The target is an oligopeptide/dipeptide transporter from bacteria.

Target sequence: MFQDPYASLNPRHRIGSAIAQGPIAQGLSKDKALARAAELLQLVGLGPEALDRFPHEFSGGQRQRIGIARALAMEPQLLVADEPVSALDVSVQAQVLKLFAEVRERFQLAMVFITHDLRVAGEMCDHIAVMQRGQIVEYGETAKVLADPQHAYTRTLIEAQPRLSAAAVEAVAV

Starting minibinder sequence: QDERALIFAGSPPKAFEKSGEPDEERRKEAMKELRKSLEILKKAGSITEEEVEAIEELVYEFLFGQ

Co-folded model of the target and the binder:
């Protein structure tokens, strides 16, 4: 059972098959699984014509949307996204993050983002845990952690990202 | 990869409530889904066993410590 929207798509499978595979394995008929795939592709901003296409026919941002549809086909309570936008250019990153936010709200999902881009944390998330070498060194509400980091490592991460440092200062000044 | 931020997006405890009370079944299901996802990431080499353990413990505390 895959609930991982960043998992690689099999280049030899049509998009419809990739999304339907998990539901079919759980016992849904092929017809129903493909109908769900079509609905989810529409939801993530791709038309039903995407069902019959292969992964190479899509941009990186479109493949990420397909991955989200695949994860949602399993009807999850929680999604884990590992570096979900790190390979995308900035304008495409914003579009994909907005989709994650819409999906989270619509399906009332818990989401865990794993990233080293604290800008993503500032835009997307209620809580942040800063992890160093497998250890949680700081945890709290994202705005508070970014505005008043308590751990030296957290301060180092924030200071190393000039855009984030400016955003954190502006957030505090409000 | 040793230096990451772990981020919780958009699931405050209220999202896992039913009529203002904790929804224990939904919280348990979420933990099962988390474990499966983290194992996939570990097998793919994307995260370490230490990271899996830290994330599981944190999310468990987040979901059940309230």

All structures and binding changes described here are computed predictions, not measurements.

The first design applies D2S/A30N/L58M to the starting binder, which serves as the parent. Asp2, in a loop, grazes the target's Arg133; Ala30, in the first helix, rests on target Leu78; and Leu58, in the second helix, lies against target Ile136 and Tyr139. Relative to the parent, predicted binding deteriorates sharply. The binder can no longer be placed reliably on the target. A polar asparagine facing a leucine is a plausible cause, though the three mutations cannot be separated.

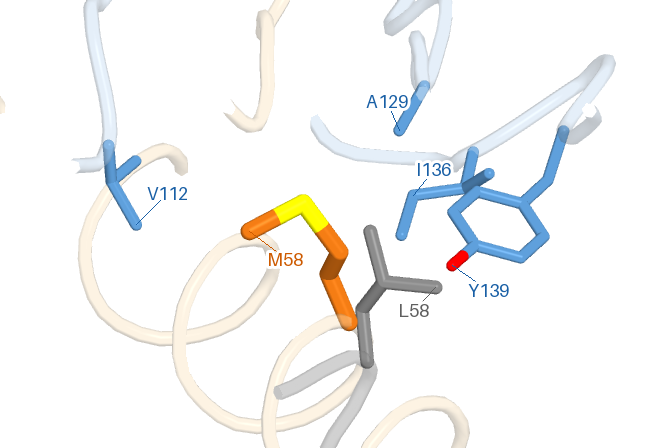
L58M near target Val112, Ala129, Ile136 and Tyr139, with the old side chain in gray, the new one in orange and target residues in blue. The close-ups each come from a single predicted structure, whose polar contacts are dashed; the text follows the consensus of the predictions, so the two can differ.

Next comes F8S/E33A/L58S. Phe8, on the binder's strand, contacts target Val112 and His127. Glu33, in the first helix, touches target Pro76 and Gln77 and hydrogen-bonds to the backbone of Gln77 and Leu78, while Leu58 covers target Ile136 and Tyr139. This variant is predicted to be strongly affinity-lowering. Ser8 makes backbone hydrogen bonds with target Asp126 and His127, Ala33 meets target Phe2, and Ser58 only skims its site. The binder's Arg26 also loses its contacts. Removing two hydrophobic side chains and a hydrogen-bonding carboxylate probably strips away too much of the interface.

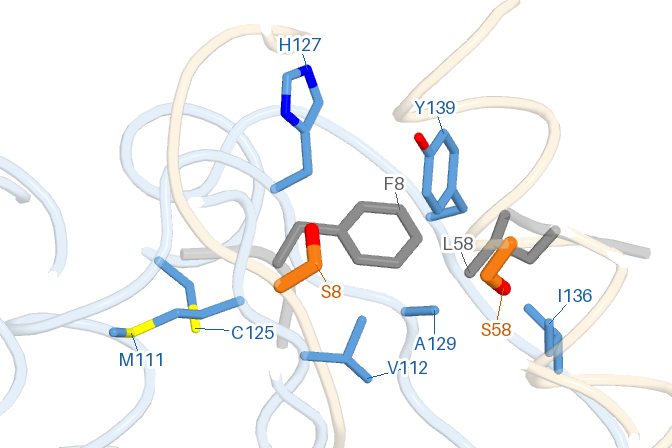
F8S and L58S with target Val112, His127, Ala129, Ile136 and Tyr139.

In D2N/A15Q/L41F, the loop residues Asp2 and Ala15 lightly touch target Arg133 and Gln108, respectively, and Leu41 of the first helix leans on target Asp82. The expected effect on affinity is detrimental. Asn2 has no lasting partner, Gln15 grazes target Gln77, and Phe41 spreads over target Val80, Ala81, Asp82 and Ile114. However, the binder's Arg26 loses its hydrogen bonds to target Gln77 and Gln108, which may outweigh the ring's added contact.

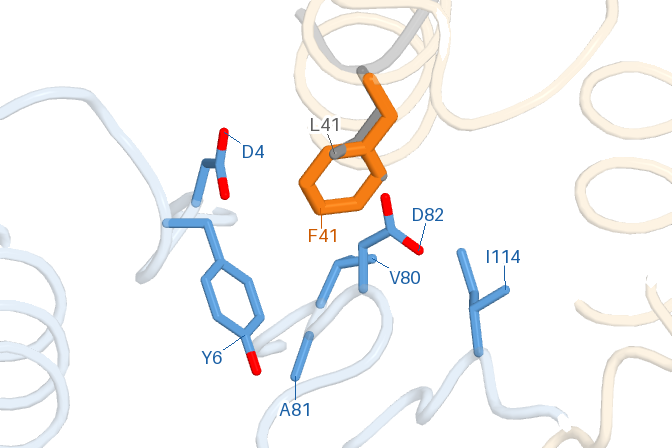
L41F beside target Val80, Ala81, Asp82 and Ile114.

I7L/F8I/L38I exchanges hydrophobic residues for others of their kind. On the strand, Ile7 touches target Thr115, and Phe8 touches target Val112 and His127; Leu38, in the first helix, has no regular partner. With these mutations, predicted binding holds steady. Leu7 nestles among target residues including Phe113, Ala121 and Ile128, and the backbones of Leu7 and Ile8 bond to target Phe113 and His127, respectively. Ile38 stays out of contact. The strand seems to tolerate different nonpolar shapes here, but the parent is kept.

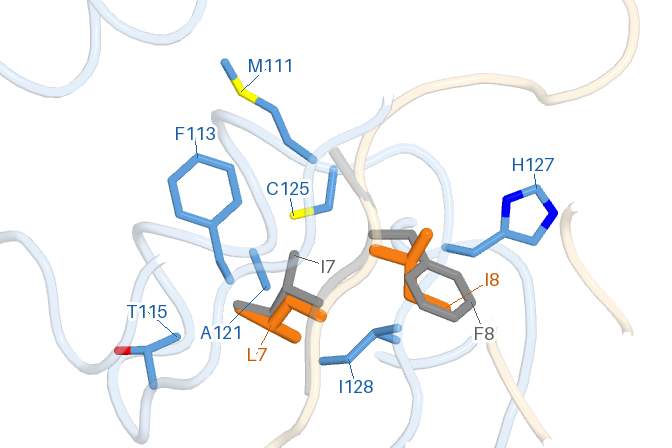
I7L and F8I among target Phe113, Thr115, Ala121, Cys125, His127 and Ile128.

G10S adds a small polar side chain to the strand, where Gly10 makes no consistent contact with the target. What this does to modelled binding is essentially nothing. Ser10 brushes target Met111 and His127, apparently too lightly to matter.

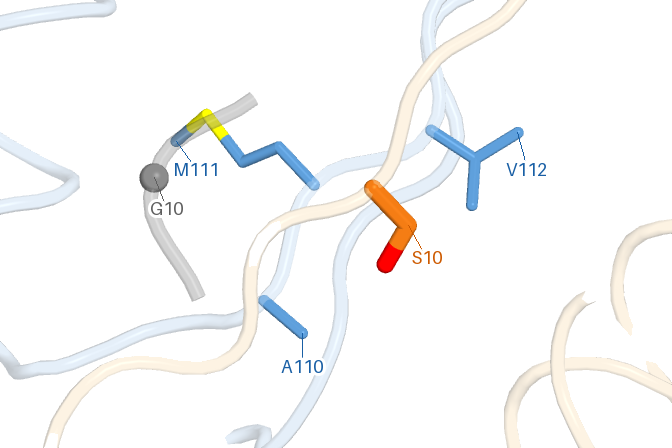
G10S near target Ala110, Met111 and Val112, with the old binder laid onto the new pose.

R26K/L41F/E50I alters both helices. Arg26, in the first, hydrogen-bonds to target Gln77 and the backbone of Gln108; Leu41 contacts target Asp82; and Glu50, in the second, just reaches target Gly134. Compared with the parent, computed binding deteriorates. Phe41 contacts target Val80, Asp82 and Ile114, and Ile50 settles on Gly134. Lys26, however, disengages, and the binder's Glu29 and Ala30 lose their contacts too. Lysine keeps the charge but lacks arginine's branched hydrogen-bonding group, so charge alone may not be enough at this position.

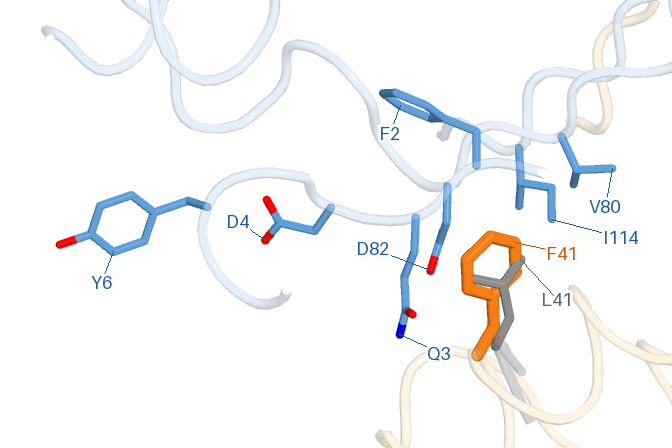
L41F with target Phe2, Tyr6, Val80, Asp82 and Ile114.

E33K/L34A/E50R replaces Glu33, which bonds to the target backbone at Gln77 and Leu78, its neighbor Leu34, which sits against Leu78, and Glu50, at the edge of target Gly134. The variant is predicted to lower affinity greatly. Lys33 lies against target Met1 and Phe2, Ala34 and Arg50 make only glancing contacts, and the binder's Arg26 loses its hydrogen bonds. Lysine's side chain cannot accept hydrogen bonds from backbone amides, and alanine covers less surface than leucine, so both may loosen the first helix.

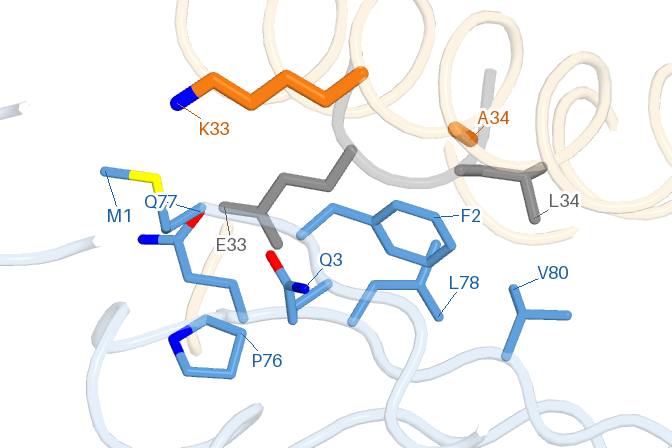
E33K and L34A near target Met1, Phe2, Pro76, Gln77 and Leu78.

D2Y puts an aromatic ring near the binder's N-terminus, where Asp2 grazes target Arg133. No effect on affinity is expected. Tyr2 finds no stable partner, although the binder's Ala9 and Ala15 pick up contacts with target Met111 and Gln108. Position 2 probably contributes little.

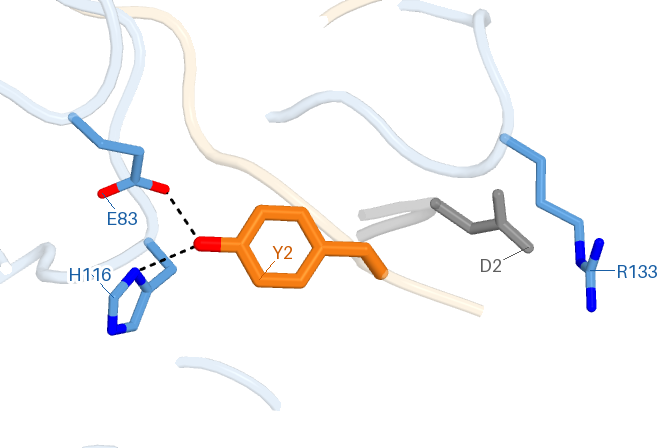
D2Y with target Glu83, His116 and Arg133.

I7V/R26E/E33R shortens Ile7, which touches target Thr115, and reverses the charges of Arg26 and Glu33, both hydrogen-bonded to target Gln77. With these mutations, predicted binding weakens severely. Val7 remains engaged, contacting target Phe113, Ala121, Cys125 and Ile128. Neither Glu26 nor Arg33 holds the target, and the binder's Ala30 and Leu34 leave target Leu78. The swap preserves net charge, which suggests that the placement of donors and acceptors is what counts.

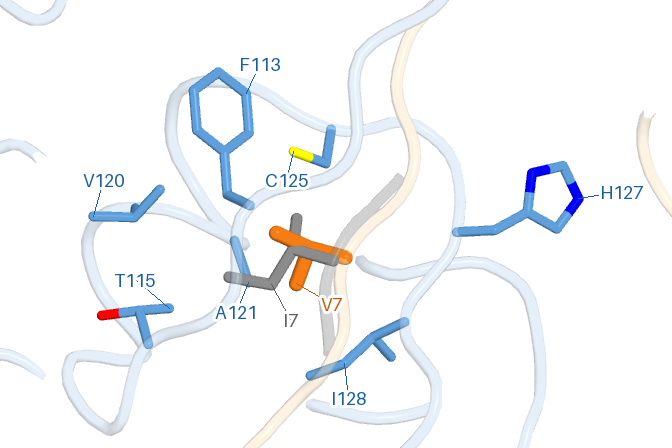
I7V among target Phe113, Thr115, Ala121, Cys125 and Ile128.

F16I/E33K/E50W changes Phe16, a loop residue resting on target Ala110, along with Glu33, bonded to target Gln77 and Leu78, and Glu50, close to target Gly134. What this variant does to modelled binding is reduce it drastically. No trustworthy arrangement of the complex emerges, so contacts cannot explain the result. Suspicion falls on E33K, shared with an earlier poor design, but it is not tested alone.

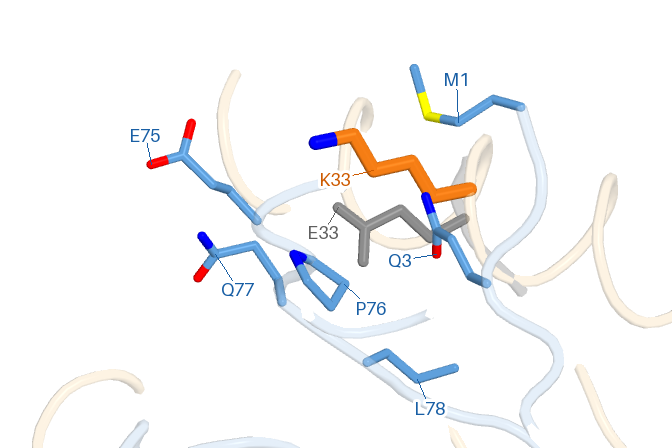
E33K near target Glu75, Pro76, Gln77 and Leu78, with the variant laid onto the earlier design's pose.

G10I gives the strand's Gly10, which has no regular target partner, a branched hydrophobic side chain. Relative to the parent, predicted binding improves, and this design becomes the new parent. Ile10 itself only brushes target Met111 and Asp126, while the binder's Ala15 gains contact with target Gln108 and its Ser46 bonds to target Asp82. Isoleucine favors an extended backbone more than glycine or serine does, so it may steady the strand in a way that G10S does not.

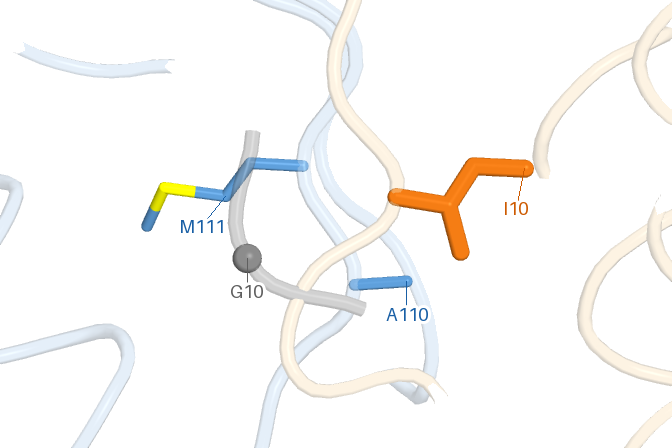
G10I beside target Ala110 and Met111, with the old binder laid onto the new pose.

On this background, P12I replaces the proline just past the strand, which lightly touches target Arg104. The variant is predicted to be affinity-preserving. Ile12 skims target Ala110 and Asp126, the binder's Ile10 gains a backbone hydrogen bond with Asp126, and its Phe62 reaches target Tyr139. These additions appear insufficient, and the parent stays.

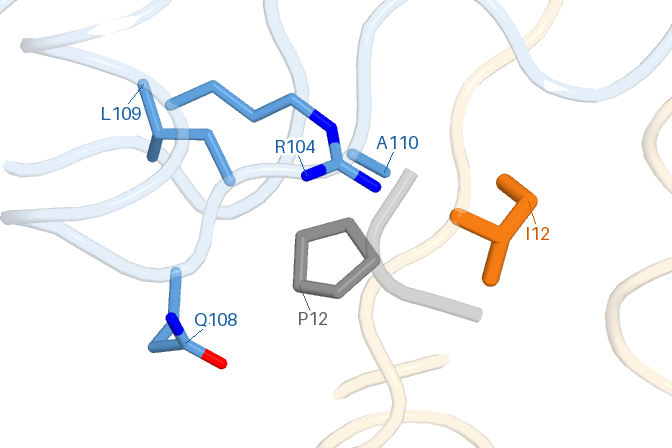
P12I with target Arg104, Gln108, Leu109 and Ala110.

S11H/E21K/F62L involves three separate regions. In the parent, Ser11 on the strand hydrogen-bonds to target Asp126, Glu21 sits in a loop without a target partner, and Phe62 in the second helix contacts target His127. No change in affinity is expected. His11 now lies against target Arg104 and Leu62 against target Tyr139, while the binder's Phe16 leaves target Ala110. The exchanges may simply cancel, and the design is not adopted.

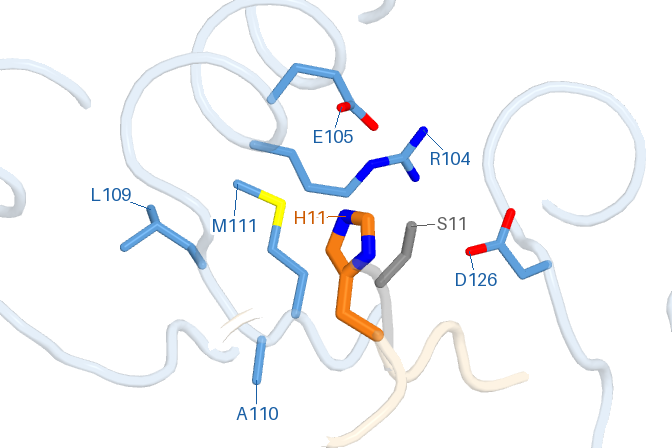
S11H near target Arg104, Ala110, Met111 and Asp126.

R26I/S37F/L58F places hydrophobic residues at three helical positions. Arg26 bonds to target Gln77, Ser37 sits against target Val80, and Leu58 covers target Ile136 and Tyr139. With this set, computed binding weakens greatly, and the binder's position becomes uncertain. Isoleucine cannot reproduce arginine's hydrogen bond, and the two rings may crowd the helices away from the target.

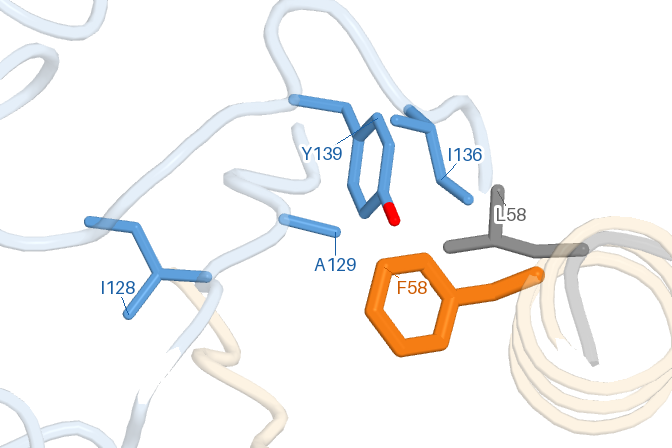
L58F among target Ile128, Ala129, Ile136 and Tyr139.

E33P/I40V/L41V stays within the first helix. Glu33 bonds to the backbone of target Gln77 and Leu78, Ile40 has no persistent contact, and Leu41 touches target Asp82. What the variant does to predicted binding is reduce it steeply. Val41 keeps that contact, but Pro33 and Val40 have none, and the binder's Arg26 and Glu29 let go of target Gln77. Proline is the likeliest cause, since it both removes the carboxylate and tends to disrupt a helix.

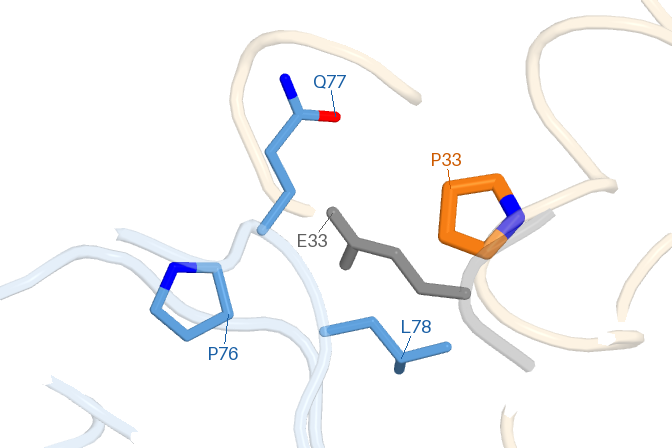
E33P opposite target Pro76, Gln77 and Leu78.

In A5E/R26Q/S37Y, the loop residue Ala5 loosely adjoins target Thr115, His116, Met131, Tyr153 and Leu157. Arg26 bonds to target Gln77, and Ser37 meets target Val80. Against the parent, modelled binding deteriorates sharply, leaving no dependable picture of the complex. A charge in a partly nonpolar niche, a shorter reach at position 26 and a bulky ring at position 37 could each contribute.

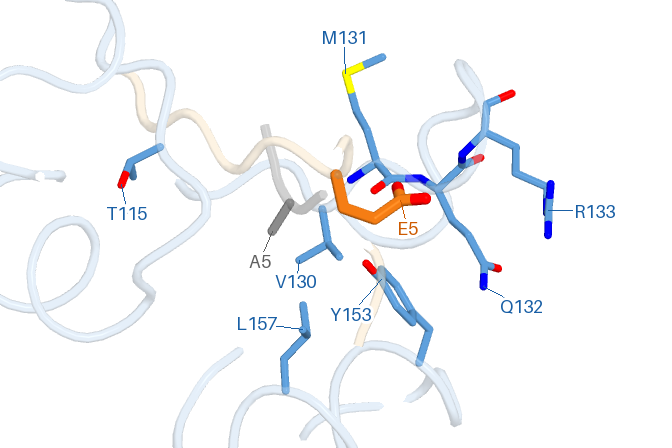
A5E near target Thr115, Met131, Tyr153 and Leu157, with the variant laid onto the earlier design's pose.

R4Y/S46Q/A54L alters two loop residues and one in the second helix. In the parent, Arg4 forms a salt bridge with target Glu83, Ser46 hydrogen-bonds to target Asp82, and Ala54 touches target Ile136. The variant is predicted to be affinity-lowering. Tyr4 and Gln46 make only faint contacts, whereas Leu54 spans target Met131 and Ile136. The extra nonpolar contact probably fails to repay the loss of two polar interactions with the target's acidic pair.

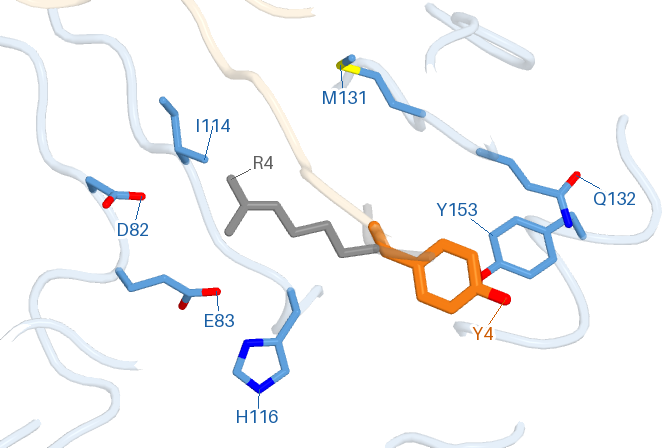
R4Y with target Asp82, Glu83, His116, Met131, Gln132 and Tyr153.

S11H/P12I/F62L recombines earlier mutations. Ser11 bonds to target Asp126, Pro12 grazes target Arg104, and Phe62 rests on target His127. The expected effect on affinity is beneficial, and all three join G10I in the new parent. His11 contacts target Arg104 and Cys125, bonds to Asp126 and pairs its backbone with Met111. The backbones of the binder's Ile10 and Ile12 also bond to target Asp126, and Leu62 retains the His127 contact. Neither P12I alone nor S11H/E21K/F62L gives a predicted gain, so the mutations seem to cooperate, although the absence of E21K could also matter. Removing proline may let the histidine and the strand's end settle together.

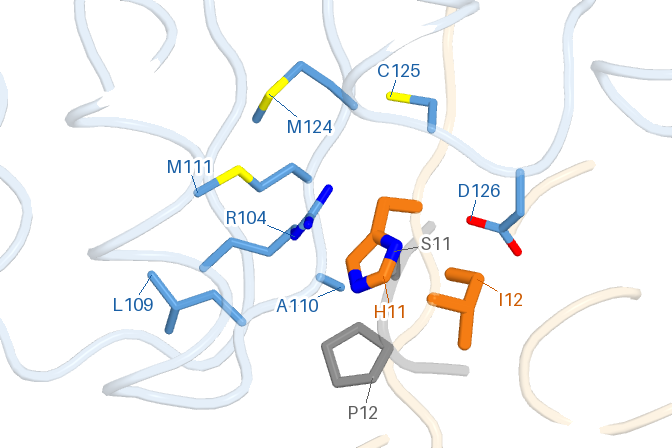
S11H and P12I beside target Arg104, Met111, Cys125 and Asp126.

A9R/P13Y/E50I is made from this parent. Ala9 on the strand pairs its backbone with target Phe113 and fits against Ala121 and Cys125. Pro13, in the following loop, lies on target Gln108, Leu109 and Ala110, and Glu50 skims target Gly134. With these mutations, predicted binding weakens greatly. Tyr13 bonds to target Arg104 and Ile50 contacts Gly134, while Arg9 reaches target Met124 and Cys125 but brings its positive charge close to Arg104. The binder's Ile10 loses its hold on target Val112 and Asp126. Bulk and repulsion at position 9 plausibly disturb the strand, though A9R is not isolated.

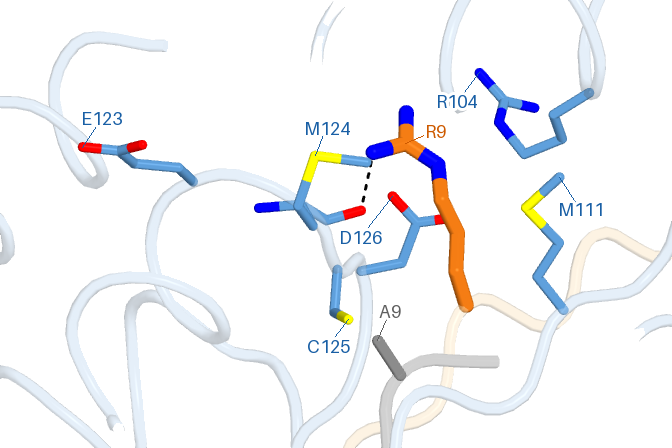
A9R near target Arg104, Met124, Cys125 and Asp126, with the old binder laid onto the new pose.

The best design overall carries G10I/S11H/P12I/F62L and is predicted to bind far better than the starting binder, with a confidently modelled interface.

Its sequence: QDERALIFAIHIPKAFEKSGEPDEERRKEAMKELRKSLEILKKAGSITEEEVEAIEELVYELLFGQ

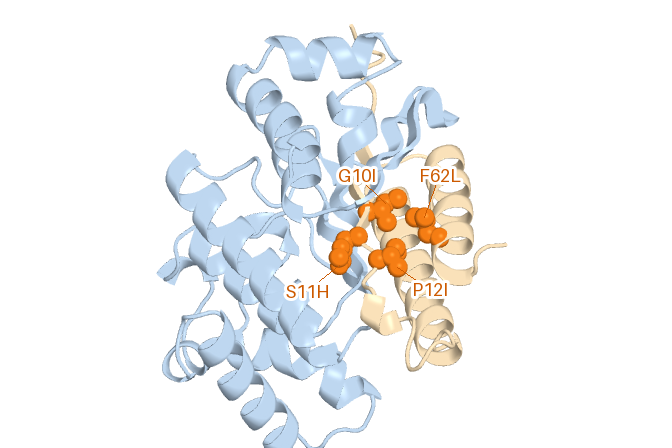
The whole final complex, with the target in pale blue, the binder in pale orange and side chains that differ from the start as orange spheres.

Against this target, the predictions favor a binder strand, at positions 6 to 11, that makes backbone hydrogen bonds with target Met111, Phe113 and Thr115 on one side and Asp126, His127, Ala129 and Met131 on the other. It is best served by hydrophobic residues at 7 and 8, a small alanine at 9 and a strand-forming isoleucine at 10. Histidine at 11, isoleucine at 12 and leucine at 62 are favored as a set.

The first helix appears to depend on Arg26 and Glu33, which hydrogen-bond around target Gln77, Leu78 and Gln108. Every design that changes either has weaker predicted binding, although always alongside other mutations. The predictions also favor keeping the binder's Ala30 and Leu34 against target Leu78, a small residue at 37 against target Val80, leucine at 58 against target Ile136 and Tyr139, and the polar Arg4 and Ser46.

The changes to avoid, by the same evidence, are charge reversals at 26 and 33, proline in the first helix, bulky rings at 37 and a large positive residue at 9 beside target Arg104. Larger side chains at 41 and 54 and a nonpolar one at 50 add local contact, but no design carrying them gains predicted affinity, so preserving the hydrogen bonds of the strand and first helix comes first.